The starting design was a nanobody set against a helix and neighbouring strands of tRNA(adenine(34)) deaminase, an enzyme that converts adenosine to inosine in tRNA. All structures and outcomes here were computed, and none came from a binding assay.

Target sequence: MDLKDYLENVTIKRSENKRESWDEYFKKIAKIIAERSTCTHRKVGAVIVKDKRILATGYNQPPSGFPHCDEIGCIRDDLGIPSGRNQEICYGLHAEQNALMQAAKFGISTEGATMYVTHKPCSVCARLIINAGIKRVVYIEGYPDPLTDFFFGKCEIEVEGDENR

Starting nanobody: QVQLQESGGGLVQAGGSLRLSCAASGTILRIIDMGWYRQAPGKERELVASILITGSTTYADSVKGRFTISRDNAKNTVYLQMNSLKPEDTAVYYCAVLAFDASHGPFALMYWGQGTQVTVSS

Modelled complex:
């Protein structure tokens, strides 16, 4: 058997088994988690998994104890901030950040884990994900983010997901 | 807090059947995922089967066709019907749920049962 035939067969087999059984299941959980978000613009969910065990979850929301955005109003809307500008002006933490902080709060290691997230991480979250010891990121949708791609590539993070253009 | 109570473990001969049950109680707002894990002596804990609130299920390859997971959302209970049991199925079986819990605010957390022993003799 030549090497080309071997590599094609190995890749196809591995991809099919992995994606059909567990990745699709955990992506569904991330979507369900996202439904809890009260953000009026985008609902994002994240699930951190290792060895098929759910370690932590998160969705984009303000800090614990702070009013939800559907109660107090969205600060971005109230200040008339255009989409895609001044993203730091927001009451909410990202789903990825909240999942990592849940793990920290409860003393759970994320070393070697996979993060399933409904939307492609931004570059800030990408750096946090790397430092949390997460080795694989699976996202459902998102837009190209060259800085995120650069960090994940350089740090050898396995990434799967569909990008919008 | 959420508490899990497993039952239905025991000793059975190879080829036999057991049905495990796990009831969740406490300050439960919503249970997203319910599942069964198992751990044999000297081995890592592994996921056996899981069922979502939507009814979608998934199984480890080693138990497909032999084990069936189901849930009763009104009773907050998950079941594992184990048929055609093999000695390799011998392990402590743990119930686990992913739930939103009133006492922990907006977080969904994993809760674990204490485990029930399943022993399959040759």
């Amino acid at each position: 058997m030549d090497l080309k035939d071997y590599l094609e067969n190995v890749t196809i087999k591995r991809s099919e088994n992995k994606r059909e059984s567990w990745d699709e299941y955990f992506k569904k959980i991330a979507k369900i988690i996202a439904e809890r978000s009260t953000c009026t613009h985008r609902k994002v969910g994240a699930v951190i998994v290792k060895d098929k065990r759910i370690l932590a979850t998160g969705y984009n929301q303000p800090p614990s104890g702070f009013p939800h955005c559907d109660e107090i109003g969205c600060i971005r809307d109230d200040l008339g901030i255009p989409s895609g500008r001044n993203q730091e002006i927001c009451y909410g933490l990202h789903a990825e950040q909240n999942a990592l902080m849940q793990a920290a709060k409860f003393g759970i290691s994320t070393e070697g884990a996979t993060m399933y997230v409904t939307h492609k991480p931004c570059s800030v979250c990408a750096r946090l994900i790397i430092n949390a010891g997460i080795k694989r990121v699976v996202y459902i949708e998102g837009y190209p983010d060259p800085l995120t791609d650069f960090f994940f590539g350089k740090c050898e993070i396995e990434v799967e997901g569909d990008e919008n253009r | 807090q959420v508490q899990l109570q497993e039952s239905g473990g025991g000793l059975v001969q190879a080829g036999g059947s057991l049905r495990l049950s796990c009831a969740a109680s406490g300050t439960i707002l919503r249970i997203i995922d319910m599942g069964w894990y198992r751990q044999a002596p000297g081995k890592e804990r592994e996921l056996v089967a899981s069922i979502l609130i939507t009814g979608s299920t998934t199984y480890a390859d080693s138990v497909k066709g032999r084990f069936t997971i189901s849930r009763d959302n009104a009773k907050n209970t998950v079941y594992l019907q184990m048929n055609s049991l093999k000695p390799e199925d011998t392990a402590v079986y743990y119930c686990a749920v992913l739930a939103f819990d009133a006492s922990h605010g907006p977080f969904a957390l994993m809760y674990w049962g204490q485990g029930t022993q399943v022993t399959v003799s040759s």

Residues are numbered sequentially along each chain, not by an antibody scheme. The binder's CDR1 and CDR2 lay along the target helix running from Trp22 to Arg36. There, binder Asp33 hydrogen-bonded to target Tyr25, and binder Arg30 formed a salt bridge with target Glu35. CDR3 covered the target's strand residues Ile54, Thr57 and Tyr59 and reached Gln102 and Phe106 on another helix, while the framework met target Lys52 and Arg53. Each variant was made from, and compared with, the best design so far, called the incumbent. All mutations were in the binder.

The variant p.Phe100Tyr/p.Leu109Phe outperformed the starting design in silico. In CDR3, Phe100 had packed against target Ile33, Arg36 and Tyr59, whereas tyrosine kept only Arg36. Position 109 gave up target Gln102 but stayed on target Phe106, which binder Phe107 now also reached. Several contacts disappeared elsewhere, so a cluster of aromatic rings around target Phe106 may have been the compensation, although neither mutation was tested alone. Both were carried forward.

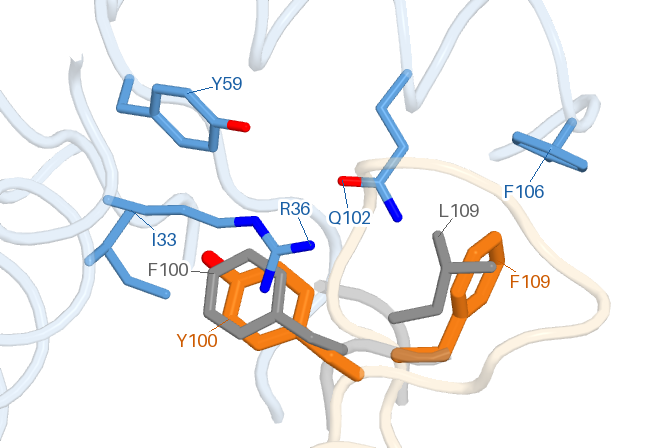
Close-up of p.Phe100Tyr/p.Leu109Phe with target Ile33, Arg36, Tyr59, Gln102 and Phe106, showing old side chains in gray, new ones in orange and target residues in blue. In every panel, a dashed line is a polar contact in that particular model; the discussion ignores those that don't recur across predictions.

Next, p.Tyr100Phe/p.Phe109Pro was predicted to destabilize the complex severely. The binder could no longer be placed reliably, leaving nothing to compare with the earlier contacts to target Arg36 and Phe106. This sequence differed from the starting design only by Pro109, which pointed to the proline. Proline lacks a backbone NH and restricts the chain, so it may have distorted CDR3 beside binder Ala108, whose backbone hydrogen-bonded to the target.

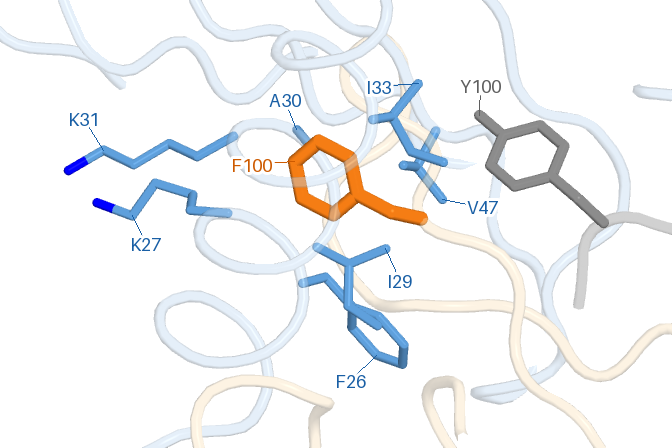
Close-up of p.Tyr100Phe, laid onto the earlier design's pose, with target residues including Phe26, Ile29, Ala30 and Ile33.

With p.Leu29Phe/p.Leu52Lys, the design underperformed badly in silico, and its position on the target was uncertain. Leu29 in CDR1 had only grazed target Arg36, but Leu52 in CDR2 had nestled among target Tyr25, Lys28, Ile29 and Ile32. Lysine would bring a positive charge to a largely hydrophobic patch beside another lysine. That was a plausible cause, though Phe29 could have contributed.

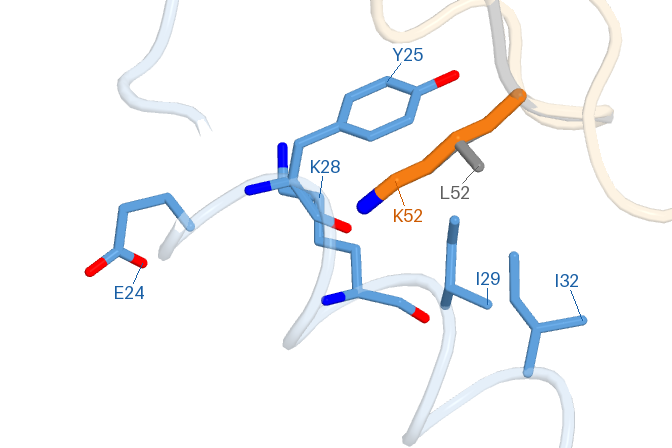
Close-up of p.Leu52Lys, laid onto the earlier design's pose, with target Glu24, Tyr25, Lys28, Ile29 and Ile32.

The pair p.Leu52Ser/p.Pro106Gln was predicted to stabilize the complex. Serine surrendered the leucine's packing on the helix and made only a backbone hydrogen bond to target Tyr25, while binder Thr54 came to rest on target Ile32. In CDR3, Pro106 had scarcely met the target. Glutamine, whose amide can both donate and accept hydrogen bonds, bonded to target Gln61 and Ser64 and packed against Gln61. These polar contacts seemed the likelier source of the gain, and both mutations entered the incumbent.

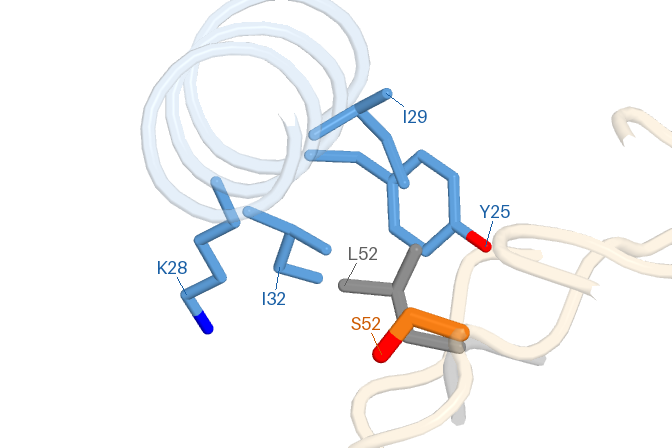
Close-up of p.Leu52Ser with target Tyr25, Lys28, Ile29 and Ile32.

Computation had p.Gln106Pro/p.Phe109Pro underperforming by a wide margin, with no dependable binding arrangement. The mutations removed both the amide that bonded to target Gln61 and Ser64 and the ring that lay on target Phe106. Earlier designs had docked with Pro106, so Pro109 was again the stronger suspect.

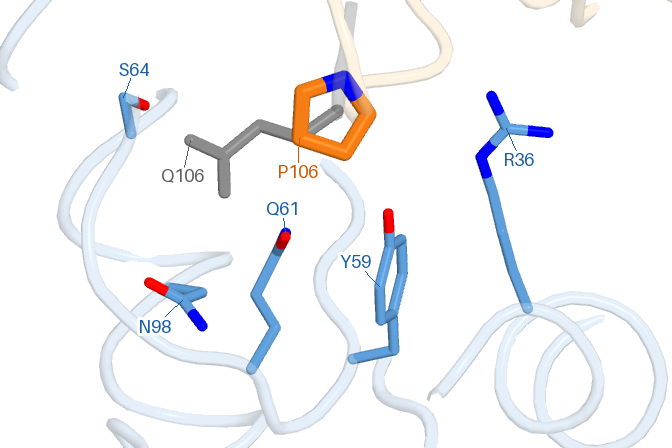
Close-up of p.Gln106Pro, laid onto the earlier design's pose, with target Arg36, Tyr59, Gln61, Ser64 and Asn98.

For p.Leu98Phe/p.Phe109Leu, the prediction was a strongly destabilized complex. Leu98, at the base of CDR3, had packed against target Ile54 and Thr57, and Phe109 against target Phe106, but the variant gave no trustworthy pose. Because the starting design had accommodated Leu109, a reasonable inference was that a rigid ring at position 98 fitted poorly against the target's strands.

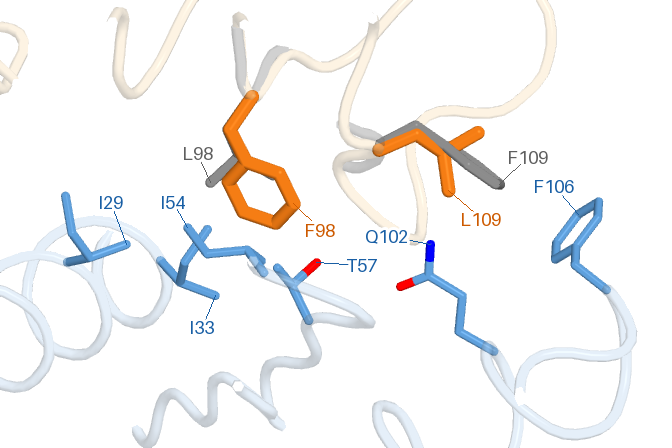
Close-up of p.Leu98Phe/p.Phe109Leu, laid onto the earlier design's pose, with target residues including Ile54, Thr57, Gln102 and Phe106.

The variant p.Asp33Met/p.Ser52Asn greatly underperformed the incumbent in silico. Asp33 in CDR1 had hydrogen-bonded to target Tyr25 and packed on it and on Ile29, while methionine kept only Ile29. Asn52 touched target Ile32 but lacked the serine's backbone bond to Tyr25. Binder Ser50 picked up a hydrogen bond to that tyrosine, apparently too little to replace the two that were lost.

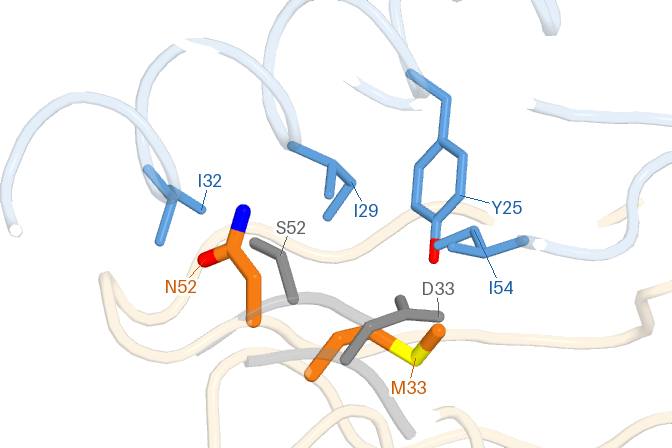
Close-up of p.Asp33Met/p.Ser52Asn with target Tyr25, Ile29, Ile32 and Ile54.

Introducing p.Ser52Leu/p.Thr58Gly was predicted to stabilize the complex. The restored leucine kept the backbone bond to target Tyr25 and again packed against Tyr25, Lys28, Ile29 and Ile32. Farther along CDR2, glycine gave up most of the threonine's contact with target Trp22 and Tyr25, while binder Ser50 now reached Trp22 and binder Met110 reached target Arg53. Refilling the hydrophobic patch probably helped, and glycine may have let CDR2 settle differently, but the effects could not be separated. This became the incumbent, carrying Leu52 and Gly58 alongside Tyr100, Gln106 and Phe109.

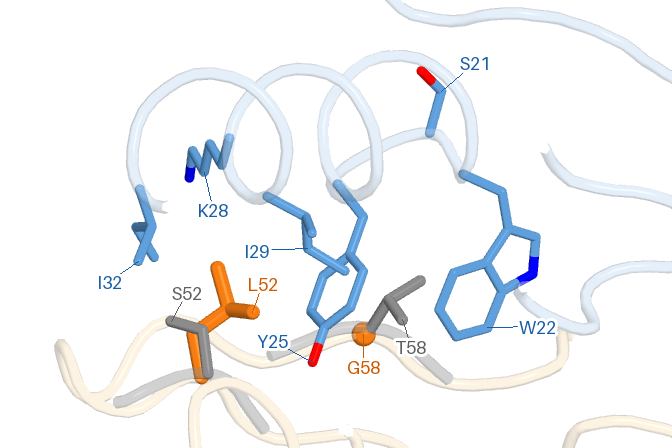
Close-up of p.Ser52Leu/p.Thr58Gly with target Ser21, Trp22, Tyr25, Lys28, Ile29 and Ile32.

On this background, p.Gln106Pro/p.Phe109Pro was predicted to destabilize the complex heavily. Once more, no credible pose emerged without the side chains that had engaged target Gln61, Ser64 and Phe106. The revised CDR2 evidently could not make up for these changes in CDR3.

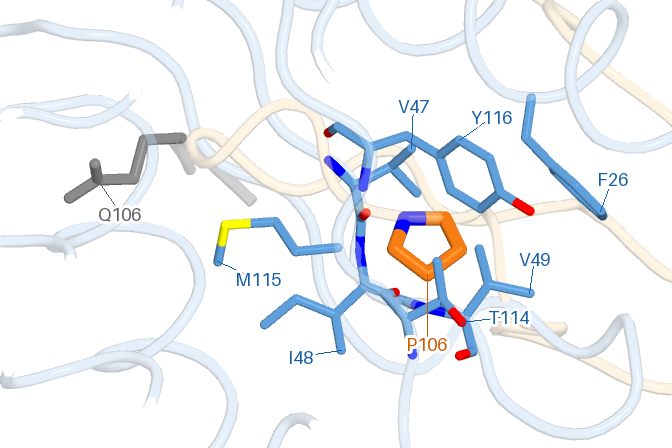
Close-up of p.Gln106Pro, laid onto the earlier design's pose, with target residues including Phe26, Val47, Ile48, Val49 and Tyr116.

The CDR3 variant p.Phe107Tyr/p.Met110Asn underperformed sharply in silico. Phe107 had packed against target Gln102 and Phe106, and Met110 against target Arg53 and Ile54, but their more polar replacements only brushed the surface. The whole binder shifted, and its Leu52 lost the backbone bond to target Tyr25. Nonpolar packing at one or both positions thus appeared to help hold the entire pose.

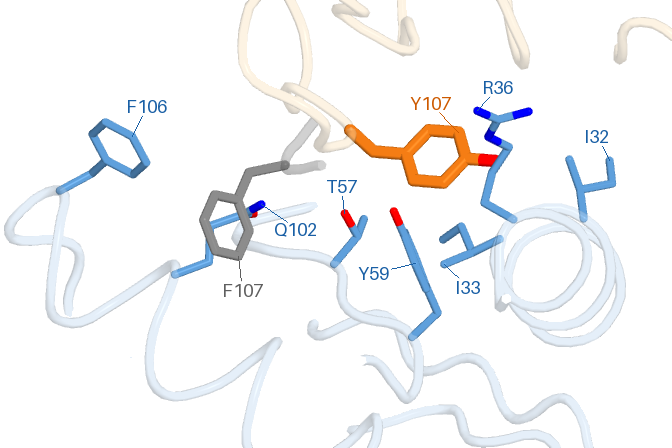
Close-up of p.Phe107Tyr with target residues including Thr57, Tyr59, Gln102 and Phe106.

In CDR2, p.Thr54Arg/p.Ser56Asp left the predicted stability essentially unchanged. Two residues that had hardly reached the target now formed salt bridges, Arg54 with target Glu35 and Asp56 with target Lys28. Exposed charge pairs often gain little because water already solvates both partners well, which may have applied here. The incumbent stayed.

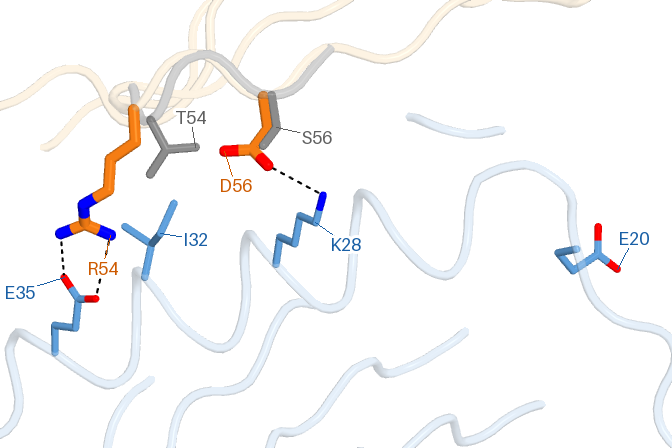
Close-up of p.Thr54Arg/p.Ser56Asp with target Glu20, Lys28, Ile32 and Glu35.

The design bearing p.Tyr100Phe/p.Gly105Ala performed about as well as the incumbent in silico. Tyr100 had by now been packing on target Ile33 and Arg36, and phenylalanine added target Tyr59. Ala105 made a backbone hydrogen bond to Arg36, which glycine had only skimmed, while binder Met110 lost target Arg53. Either ring seemed acceptable at position 100, and neither mutation was kept.

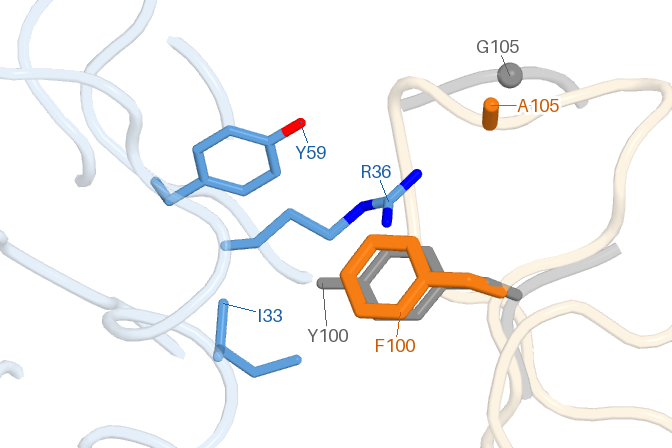
Close-up of p.Tyr100Phe/p.Gly105Ala with target Ile33, Arg36 and Tyr59.

With p.Leu52Tyr/p.Thr57Tyr, the complex was predicted to be greatly destabilized. Tyr52 packed on the same four helix residues as leucine and hydrogen-bonded to the backbone of target Tyr25, while binder Tyr57 made no lasting contact. Elsewhere, binder Ser50 lost target Trp22, Leu98 lost target Thr57, and Gln106 lost its bond to target Gln61. The added bulk may have nudged the binder out of register, though the local contacts did not explain so large a drop.

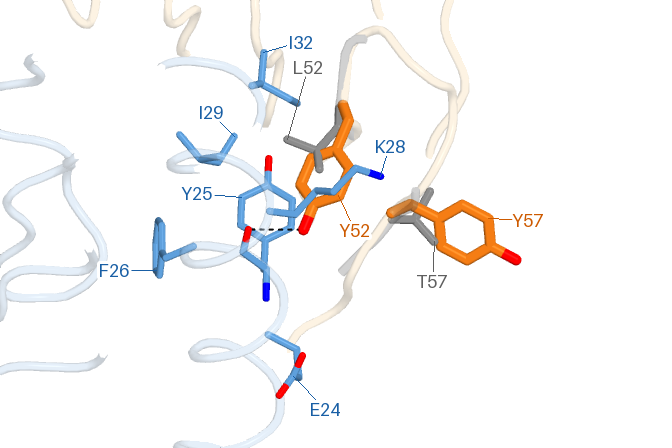
Close-up of p.Leu52Tyr/p.Thr57Tyr with target residues including Tyr25, Lys28, Ile29 and Ile32.

The combination p.Asp33Glu/p.Tyr100Phe underperformed in silico. Glutamate kept the hydrogen bond to target Tyr25 but lost target Ile29, and nearby binder Leu52 lost both its backbone bond to Tyr25 and its packing on target Ile32. Phe100 again added target Tyr59, and binder Ser56 and Gln106 gained contacts. Since Phe100 had just appeared in a neutral variant, the longer acid at position 33 was the likelier cause, perhaps by holding the helix farther away.

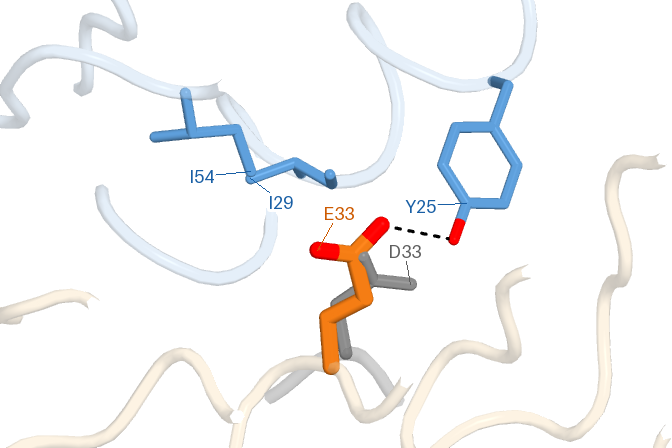
Close-up of p.Asp33Glu with target Tyr25, Ile29 and Ile54.

For p.Asp33Trp/p.Ser50Trp, modelling predicted severe destabilization, and the binder found no convincing placement. Asp33 had sat against target Tyr25 and Ile29, and Ser50 against target Trp22 and Tyr25. Two large indole rings probably could not fit where these short side chains had flanked the tyrosine.

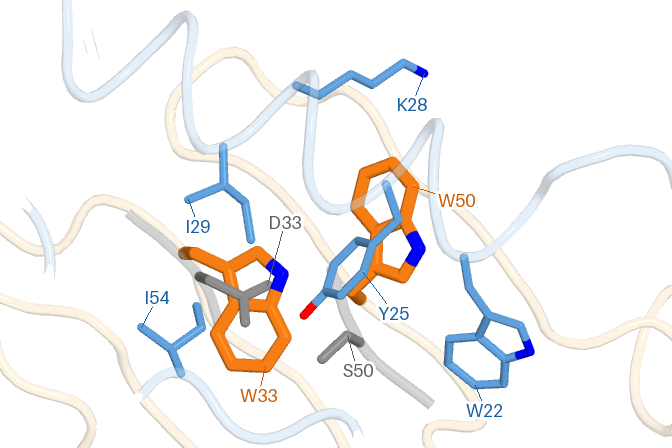
Close-up of p.Asp33Trp/p.Ser50Trp, laid onto the earlier design's pose, with target Trp22, Tyr25, Lys28, Ile29 and Ile54.

The variant p.Tyr59Phe/p.Ala108Gln underperformed the incumbent in silico. Binder position 59 in CDR2 only grazed target Trp22 with either ring. Ala108 had packed on target Thr57 and made backbone hydrogen bonds to it and to target Gln102. Glutamine kept the Gln102 bond and reached target Ile33, but traded the packing and backbone bond at Thr57 for a side-chain bond, while binder Met110 lost target Arg53. This suggested that a small residue better let CDR3 lie close to the strand.

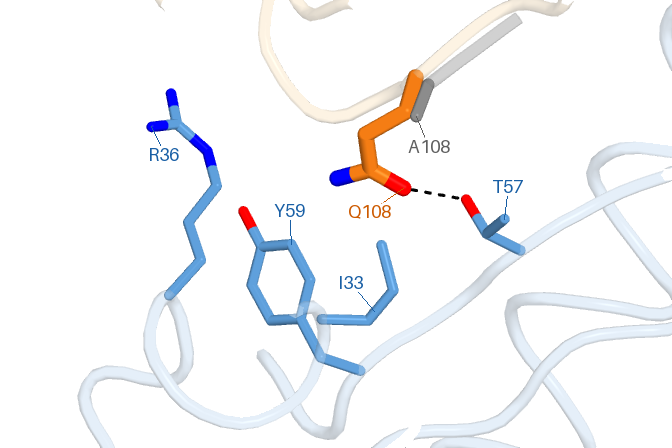
Close-up of p.Ala108Gln with target Ile33, Arg36, Thr57 and Tyr59.

The best design overall was therefore p.Thr58Gly/p.Phe100Tyr/p.Pro106Gln/p.Leu109Phe, with Leu52 back as it began. It far outperformed the starting design in silico, and its interface was predicted with confidence.

Final nanobody: QVQLQESGGGLVQAGGSLRLSCAASGTILRIIDMGWYRQAPGKERELVASILITGSTGYADSVKGRFTISRDNAKNTVYLQMNSLKPEDTAVYYCAVLAYDASHGQFAFMYWGQGTQVTVSS

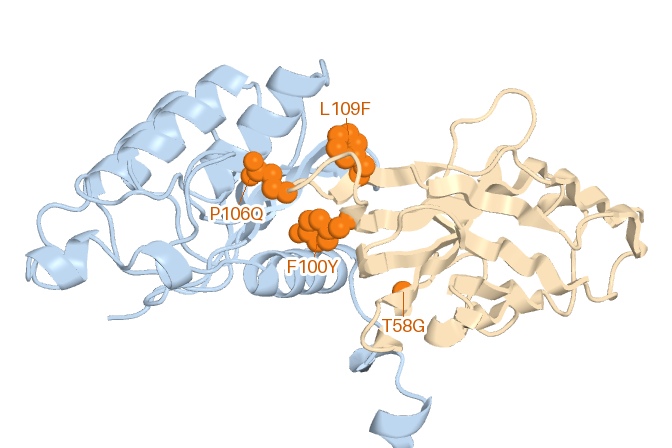
The whole final complex, with the target in pale blue, the binder in pale orange and side chains that differ from the start as orange spheres.

Because mutations came in pairs, preferences at single positions remained inferences. Around target Tyr25, the predictions favored a short hydrogen-bonding Asp33, a small Ser50 and a medium-sized hydrophobic Leu52 on the binder, with serine tolerated at 52 and glycine accepted at 58. In CDR3, they favored Leu98 and Met110 against target Ile54, either aromatic ring at 100 beside target Arg36, Gln106 bonding to target Gln61 and Ser64, a small Ala108 against target Thr57, and Phe107 and Phe109 around target Phe106. Extra salt bridges at the edge brought no predicted gain. The binder changes to avoid, on these predictions, were proline at 109, longer or bulkier side chains at 33, 50, 98 and 108, lysine, asparagine or tyrosine at 52, and more polar residues at 107 and 110.